Engineer: The target is a HicB-like antitoxin from Thermaceae: MKRRYWVRVYEDPEEPGVWLAEVPAVPGVHSDGDTREEAIGNVLEALEGMLDALKRQGLPIPEPDGEWVEVEVNAA

The starting antibody Fv, with heavy (HC) and light (LC) chains each numbered sequentially, is: VH: QVQLQESGPGLVKPSETLSLTCSVSGASIGFYYWIWIRQPAGKGLEWIGRFLVFSNKRYNPSLRSRVTMSVDTSKNQFSLKLTSVTAADTAVYYCARSNDFSIPNFYFNYWGQGTLVTVSS VL: DIQMTQSPATLSASVGDRVSITCRASQSVDSRLAWYQQKPGKAPKLLIYKASNLESGVPSRFSGSGSGSEFTLTISSLQPDDFAIYYCQQLRRKQSTFGQGTKVEIK

Folding the sequences together gives this model.
Amino acid sequence: MKRRYWVRVYEDPEEPGVWLAEVPAVPGVHSDGDTREEAIGNVLEALEGMLDALKRQGLPIPEPDGEWVEVEVNAA
Amino acid sequence: QVQLQESGPGLVKPSETLSLTCSVSGASIGFYYWIWIRQPAGKGLEWIGRFLVFSNKRYNPSLRSRVTMSVDTSKNQFSLKLTSVTAADTAVYYCARSNDFSIPNFYFNYWGQGTLVTVSS
Amino acid sequence: DIQMTQSPATLSASVGDRVSITCRASQSVDSRLAWYQQKPGKAPKLLIYKASNLESGVPSRFSGSGSGSEFTLTISSLQPDDFAIYYCQQLRRKQSTFGQGTKVEIK
């Protein structure tokens, strides 16, 4: 069964040239890479490995919950 | 209580492969950052590499071409291989674990006792 | 590659002295800096993380300060248990490096 999780990806503000990626719905799942695309690929591998390990141990699979929406504000 | 224990052969011949295993108890490997460090006799600490079990690995650039790290989650163990060793690779080798789940920062507060590996004919 | 340079290499001091060890990075590491104590035949022990945070169980006479490229470990009143070698470690994600160490010994 395919599940859909949100990924937060951003460049590390203290280490330019390193990208961080995390999966908020699955605590602890994160990774990094030297490009945005590498970080996303790495965190996908981490997520798949984590979910497989939880399943093998009979532990609950965290649900992909919530929705991330983009809002525009006037910031002066 | 988290405990780490390095194991492997104490003596390795030049040009061969150094292989070490870190056995972990009290915590599951897939939840922390793990590192290998070494210390030649009378010298400082040298970082070898870092990994997160289902994620990418990072290596010391000076060692990258000779280093492989791997994990066996069913045995709760992770391993280091260093190829083409010379006398310069003689050191005490440590494995260590990071603090509890933390991003973006991590630091290493659990260490194994270390194991001496001697490279000699 | 980020080089970490500690000074002094050796520090001779007496019980009760205030001592300071400096660690300089060749590039900024912001606050990604840890300090360790190592006694003969033992693994390193974490003292300070994120440059200035005291690890649980470490005596309050230890403190860390600095950011960017210069950091200081201070022991406010040296105790017999504090004679050891001290290392800094920078903890950027791409790679990590240790300083060469500072030995604190009895004067």

Analyst: All structures and mutation effects here are inferred from computed predictions, not measured.

Engineer: Round 1 puts leucine in place of LC Arg32, which salt-bridges target Asp12, Glu14 and Glu15, and glycine in place of LC Arg93, which salt-bridges target Asp32 and touches Glu15, Val18 and Leu20. Should these go into affinity maturation?

Analyst: No; predicted binding is badly undermined. No reliable pose emerges, so the reason is a guess: two positive charges facing an acidic surface vanish, along with a side chain covering hydrophobic residues.

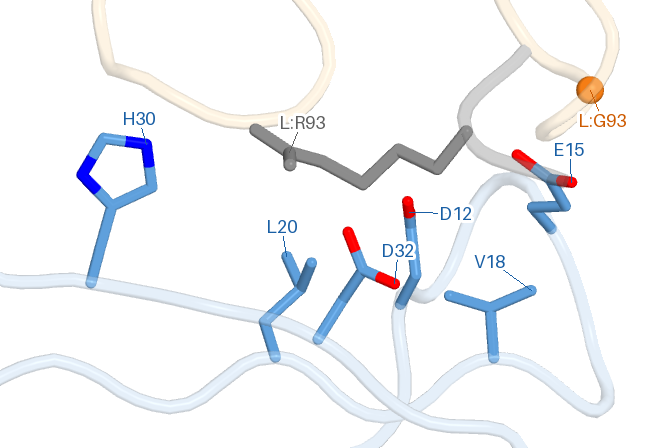
Glycine in place of LC Arg93, laid onto the earlier pose near target Val18, Leu20 and Asp32, with the old side chain gray, the new residue orange and the target blue. In every panel, a dashed line is a polar contact in that particular model; the text counts only contacts that most of the models share.

Engineer: Round 2 has glycine in place of HC Phe101, which rests on target Gly28, and serine in place of LC Arg92, which salt-bridges target Glu15. Is it an improvement over the reference, our starting design?

Analyst: No, it's a predicted step backward. LC Ser92 hydrogen-bonds to target Glu15, but HC Gly101 makes no lasting contact. Lost packing, lost charge or a looser loop could each contribute.

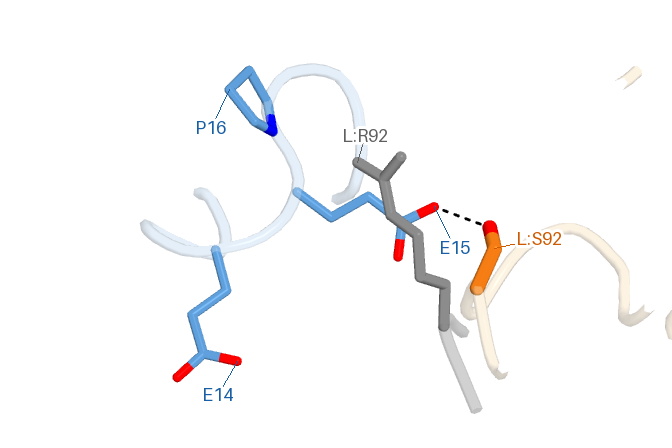
Serine in place of LC Arg92, near target Glu14, Glu15 and Pro16.

Engineer: Round 3 puts isoleucine in place of both HC Ser102, which grazes target His30, and the salt-bridging LC Arg32. How would that change the interaction?

Analyst: Its predicted strength likely wouldn't change. The pose shifts, with LC Ile32 against target Glu15 and HC Ile102 making no consistent contact. Those salt bridges seem dispensable here, so their loss alone may not explain round 1.

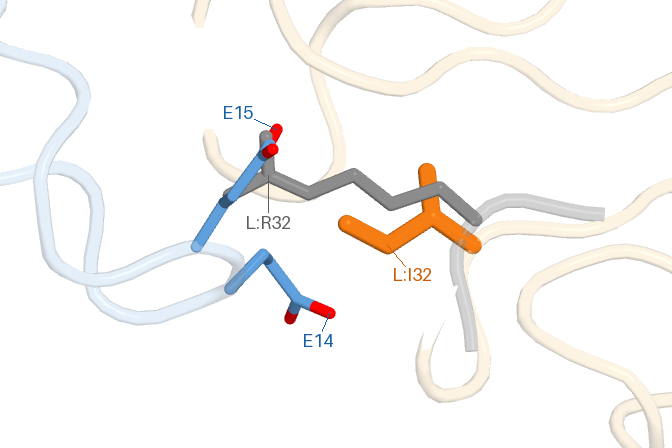
Isoleucine in place of LC Arg32, near target Glu14 and Glu15, with the old binder laid onto the new pose.

Engineer: Round 4 has asparagine in place of LC Arg92 and methionine in place of LC Arg93, which pair with target Glu15 and Asp32 respectively. Are they tolerated without loss of affinity?

Analyst: Yes, with predicted affinity about unchanged. Both salt bridges go, but LC Asn92 still touches target Glu15, while LC Met93 keeps the backbone hydrogen bond to it and covers Val18, Leu20 and Asp32. Packing may matter more than charge here.

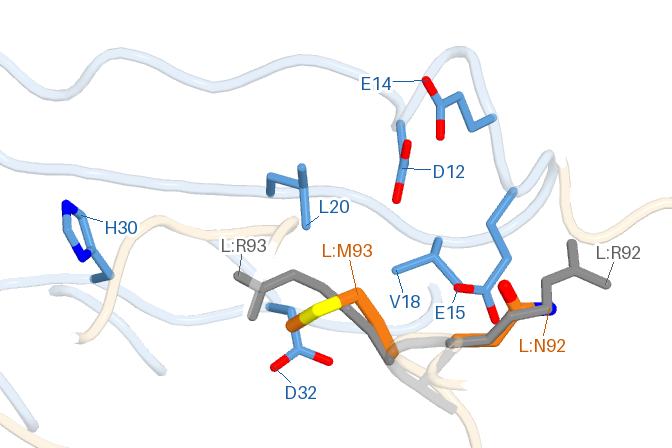
Asparagine and methionine in place of LC Arg92 and Arg93, near target Glu15, Val18, Leu20 and Asp32.

Engineer: Round 5 puts glutamine in place of HC Tyr33 and threonine in place of HC Ser55, which hydrogen-bond to target His30 and Ser31 respectively. Does that tend to improve or spoil binding?

Analyst: In the prediction, it tends to spoil it. Both new residues only brush the target, and HC Phe54 loses its hold on target Ala53 and its backbone hydrogen bond to Ala46. Threonine's extra methyl may displace the loop, though glutamine could share the blame.

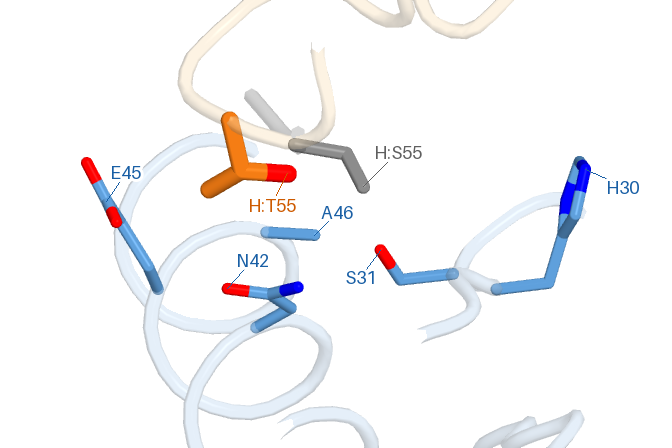
Threonine in place of HC Ser55, near target Ser31, Asn42 and Ala46.

Engineer: Round 6 has tyrosine in place of HC Phe54, which lies on the target helix at Ala46, Gly49, Met50 and Ala53, and threonine in place of LC Lys94, which touches target Glu15 and Val18. Does binding drop?

Analyst: Yes, predicted binding drops sharply, leaving no trustworthy pose. A hydroxyl may suit that nonpolar patch poorly, but the lysine's loss can't be separated out.

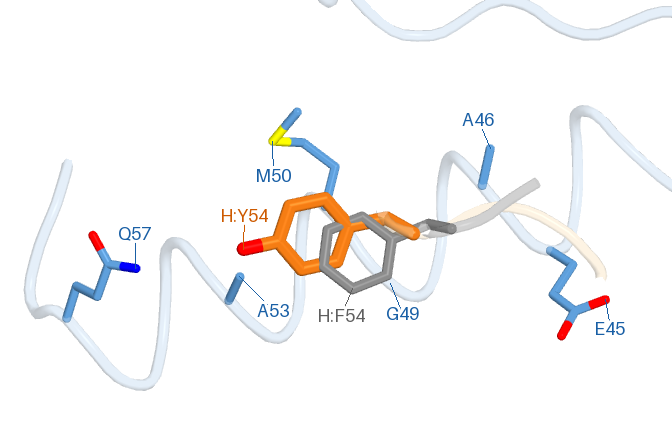
Tyrosine in place of HC Phe54, near target Ala46, Gly49, Met50 and Ala53.

Engineer: Round 7 puts leucine in place of both HC Phe54, on that helix, and HC Ile103, on target His30. Should they go forward?

Analyst: No; they seem to undermine modelled binding. HC Leu103 keeps target His30 and adds Glu22, but HC Leu54 reaches only Gly49. A flat ring probably covers the helix's small residues better.

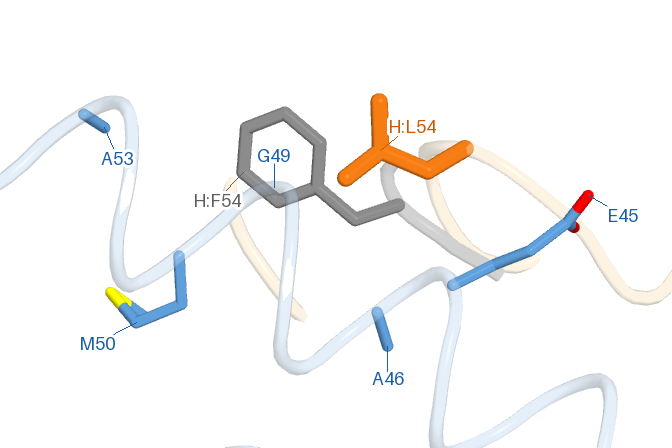
Leucine in place of HC Phe54, near target Ala46, Gly49, Met50 and Ala53.

Engineer: Round 8 has valine in place of HC Leu52, which touches target His30, and proline in place of HC Asn56, which hydrogen-bonds to target Ser31 and Asp32. Does it beat the reference?

Analyst: No, it's predicted to be a long step backward, with no dependable pose. Proline can't donate hydrogen bonds and may distort the loop, while valine has less reach.

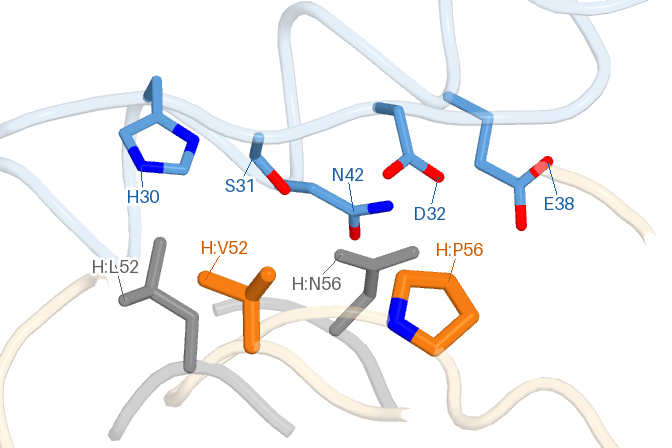
Valine and proline in place of HC Leu52 and Asn56, near target His30, Ser31 and Asp32.

Engineer: Round 9 puts threonine in place of HC Ser55, the partner of target Ser31, and tyrosine in place of LC Arg93, over target Val18, Leu20 and Asp32. What happens to the interaction?

Analyst: It is expected to weaken. LC Tyr93 retains that packing without the salt bridge. HC Thr55 touches target Glu45 instead of Ser31, and HC Phe54 again loses helix contacts. The recurrence casts suspicion on threonine.

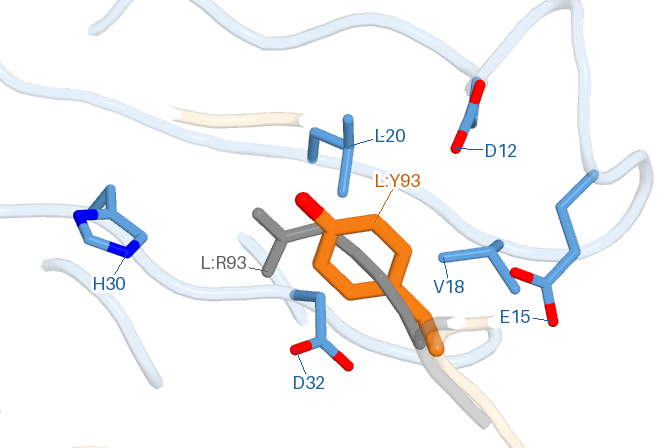
Tyrosine in place of LC Arg93, near target Val18, Leu20 and Asp32.

Engineer: Round 10 has leucine in place of HC Gly30, which hardly reaches target Met50, and isoleucine in place of LC Arg93, over the same patch as before. Is affinity preserved?

Analyst: Yes, and predicted affinity even improves, so this becomes the reference. HC Leu30 packs against target Met50 and Ala53, and LC Ile93 against Glu15, Val18, Leu20 and Asp32. Added hydrophobic contact plausibly helps, though neither mutation is isolated. HC Tyr33 leaves target His30, and HC Phe54 loses its backbone hydrogen bond, so neither contact seems essential.

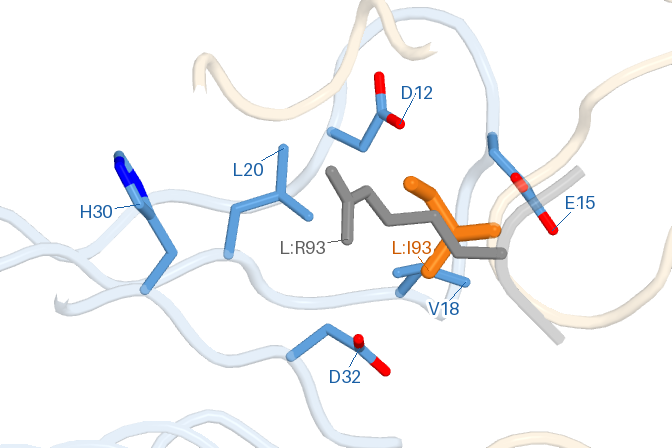
Isoleucine in place of LC Arg93, near target Glu15, Val18, Leu20 and Asp32.

Engineer: Round 11 puts isoleucine in place of HC Ser55, now hydrogen-bonded to target His30 and Ser31, and leucine in place of LC Ile93, with its packing just described. Does that help or spoil binding?

Analyst: It spoils predicted binding severely. HC Ile55 lies against target Asn42 and Glu45 without those hydrogen bonds, and LC Leu93 stops packing against Glu15 and Asp32. As with threonine, a branched residue seems to fit poorly at HC 55.

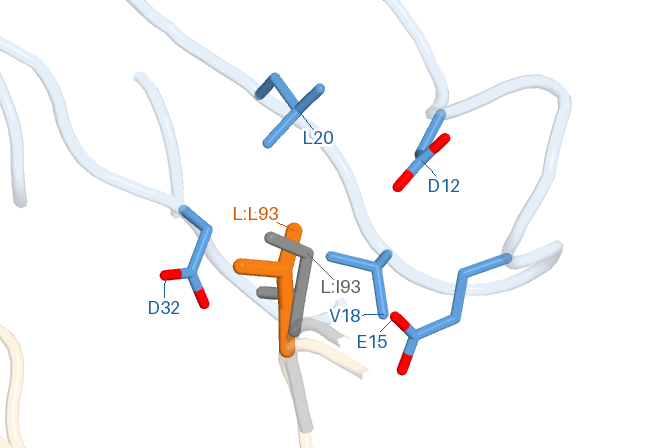
Leucine in place of LC Ile93, near target Glu15, Val18, Leu20 and Asp32.

Engineer: Round 12 has histidine in place of HC Asn56, which hydrogen-bonds to target Ser31 and Asp32, and arginine in place of LC Ile93, which also touches Asp32. Does binding fall?

Analyst: Yes, computed binding falls. LC Arg93 regains its salt bridge, but HC His56 loses the hydrogen bonds to target Asp32, keeping a backbone bond to Ser31. Asparagine's compact amide may fit better, or the isoleucine may be missed.

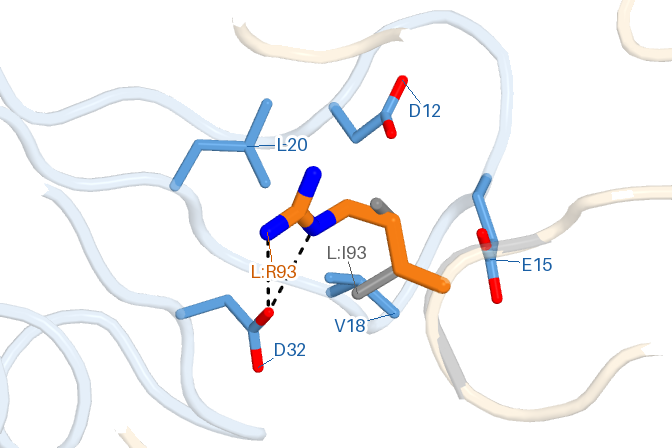
Arginine in place of LC Ile93, near target Val18, Leu20 and Asp32.

Engineer: Round 13 puts tyrosine in place of both HC Arg58, which salt-bridges target Asp32 and Asp34, and LC Asp30, which sits against target Glu14. Should these enter maturation?

Analyst: Yes; they seem to boost predicted binding, and both join the reference. HC Tyr58 touches and hydrogen-bonds to target Asp32. LC Tyr30 spreads over Glu14, Glu15 and Pro16, and LC Ser31 gains hydrogen bonds to Glu14. Relief of like-charge repulsion and broader packing may outweigh the lost salt bridges.

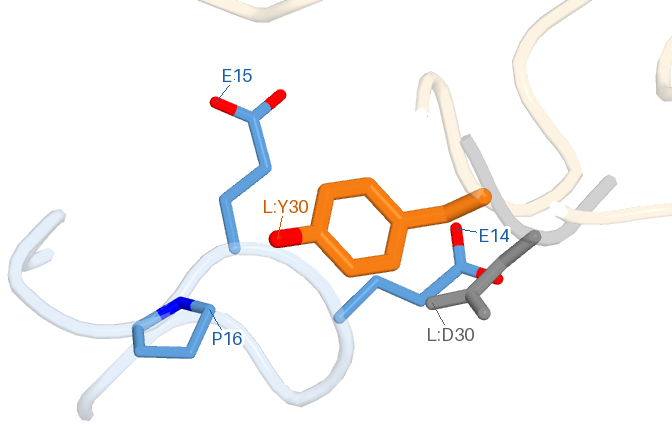
Tyrosine in place of LC Asp30, near target Glu14, Glu15 and Pro16.

Engineer: Round 14 has arginine in place of both HC Leu52, against target His30, and LC Lys94, now salt-bridged to target Asp34. Is it an improvement?

Analyst: No, the prediction puts it behind the reference. Yet HC Arg52 keeps target His30 and hydrogen-bonds to Gly28, and LC Arg94 bridges both Asp32 and Asp34. These contacts don't explain the decline, though burying charge at HC 52 may be costly.

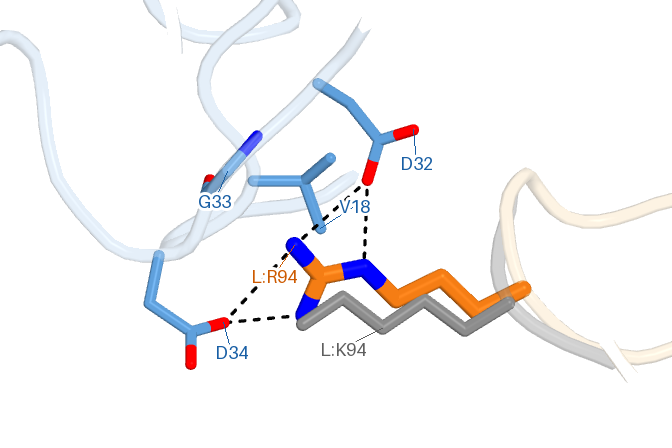
Arginine in place of LC Lys94, near target Val18, Asp32, Gly33 and Asp34.

Engineer: Round 15 puts aspartate in place of HC Phe101, now touching target Pro27 and His30, and again arginine in place of LC Lys94, the partner of target Asp34. How would the interaction change?

Analyst: Its predicted strength would likely stay the same, so the reference stands. HC Asp101 has no stable contact, while LC Arg94 repeats its salt bridges. The effects may cancel, or both may be small, which points toward HC Arg52 as round 14's problem.

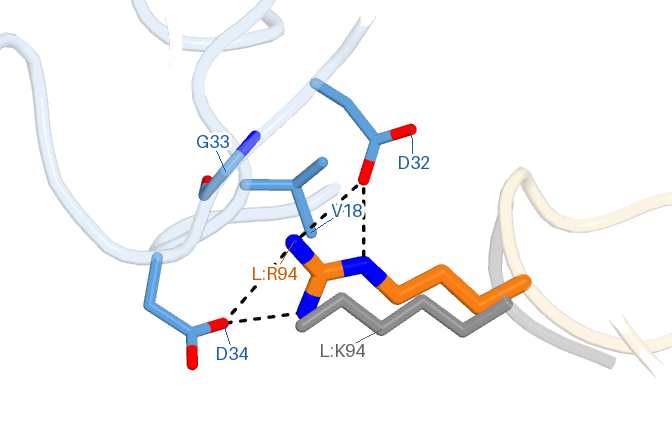
Arginine in place of LC Lys94, beside target Asp32, Gly33 and Asp34.

Engineer: Which design is best overall?

Analyst: The round 13 design, carrying HC Leu30, HC Tyr58, LC Tyr30 and LC Ile93, has a confidently modelled interface and far better predicted binding than the start: VH: QVQLQESGPGLVKPSETLSLTCSVSGASILFYYWIWIRQPAGKGLEWIGRFLVFSNKYYNPSLRSRVTMSVDTSKNQFSLKLTSVTAADTAVYYCARSNDFSIPNFYFNYWGQGTLVTVSS VL: DIQMTQSPATLSASVGDRVSITCRASQSVYSRLAWYQQKPGKAPKLLIYKASNLESGVPSRFSGSGSGSEFTLTISSLQPDDFAIYYCQQLRIKQSTFGQGTKVEIK

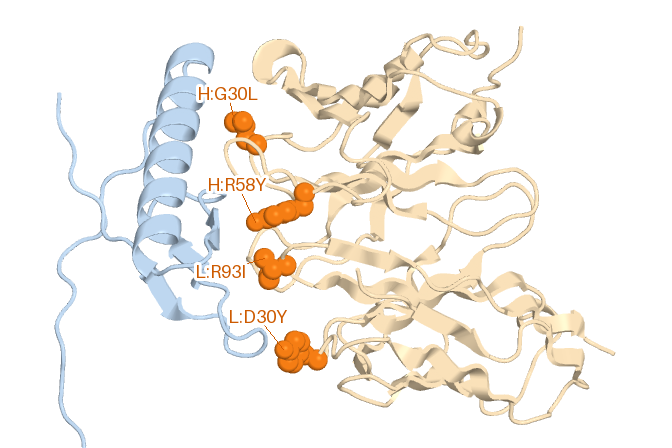
The whole final complex, with the target pale blue, the binder pale orange and side chains that differ from the start as orange spheres.

Engineer: What does this target want from a binder?

Analyst: The mutations come in pairs, so individual preferences are inferences. The predictions favor nonpolar cover on the target helix around Met50 and Ala53, from HC Leu30, Phe31 and Phe54. Along the target's His30 to Asp32 strand, they favor HC Leu52 for packing, with small polar HC Ser55 and Asn56 and aromatic HC Tyr58 for hydrogen bonds. LC 93 seems to want a hydrophobic side chain such as isoleucine by target Val18. The target's acidic loop suits LC Tyr30, with LC Arg32 and Arg92 adding helpful-looking but replaceable salt bridges.

The predictions argue against acid facing target Glu14, branching at HC 55, glycine at LC 93, and the replacements tried at HC 52, 54 and 56. Despite the acidic surface, they favor close fit over extra positive charge.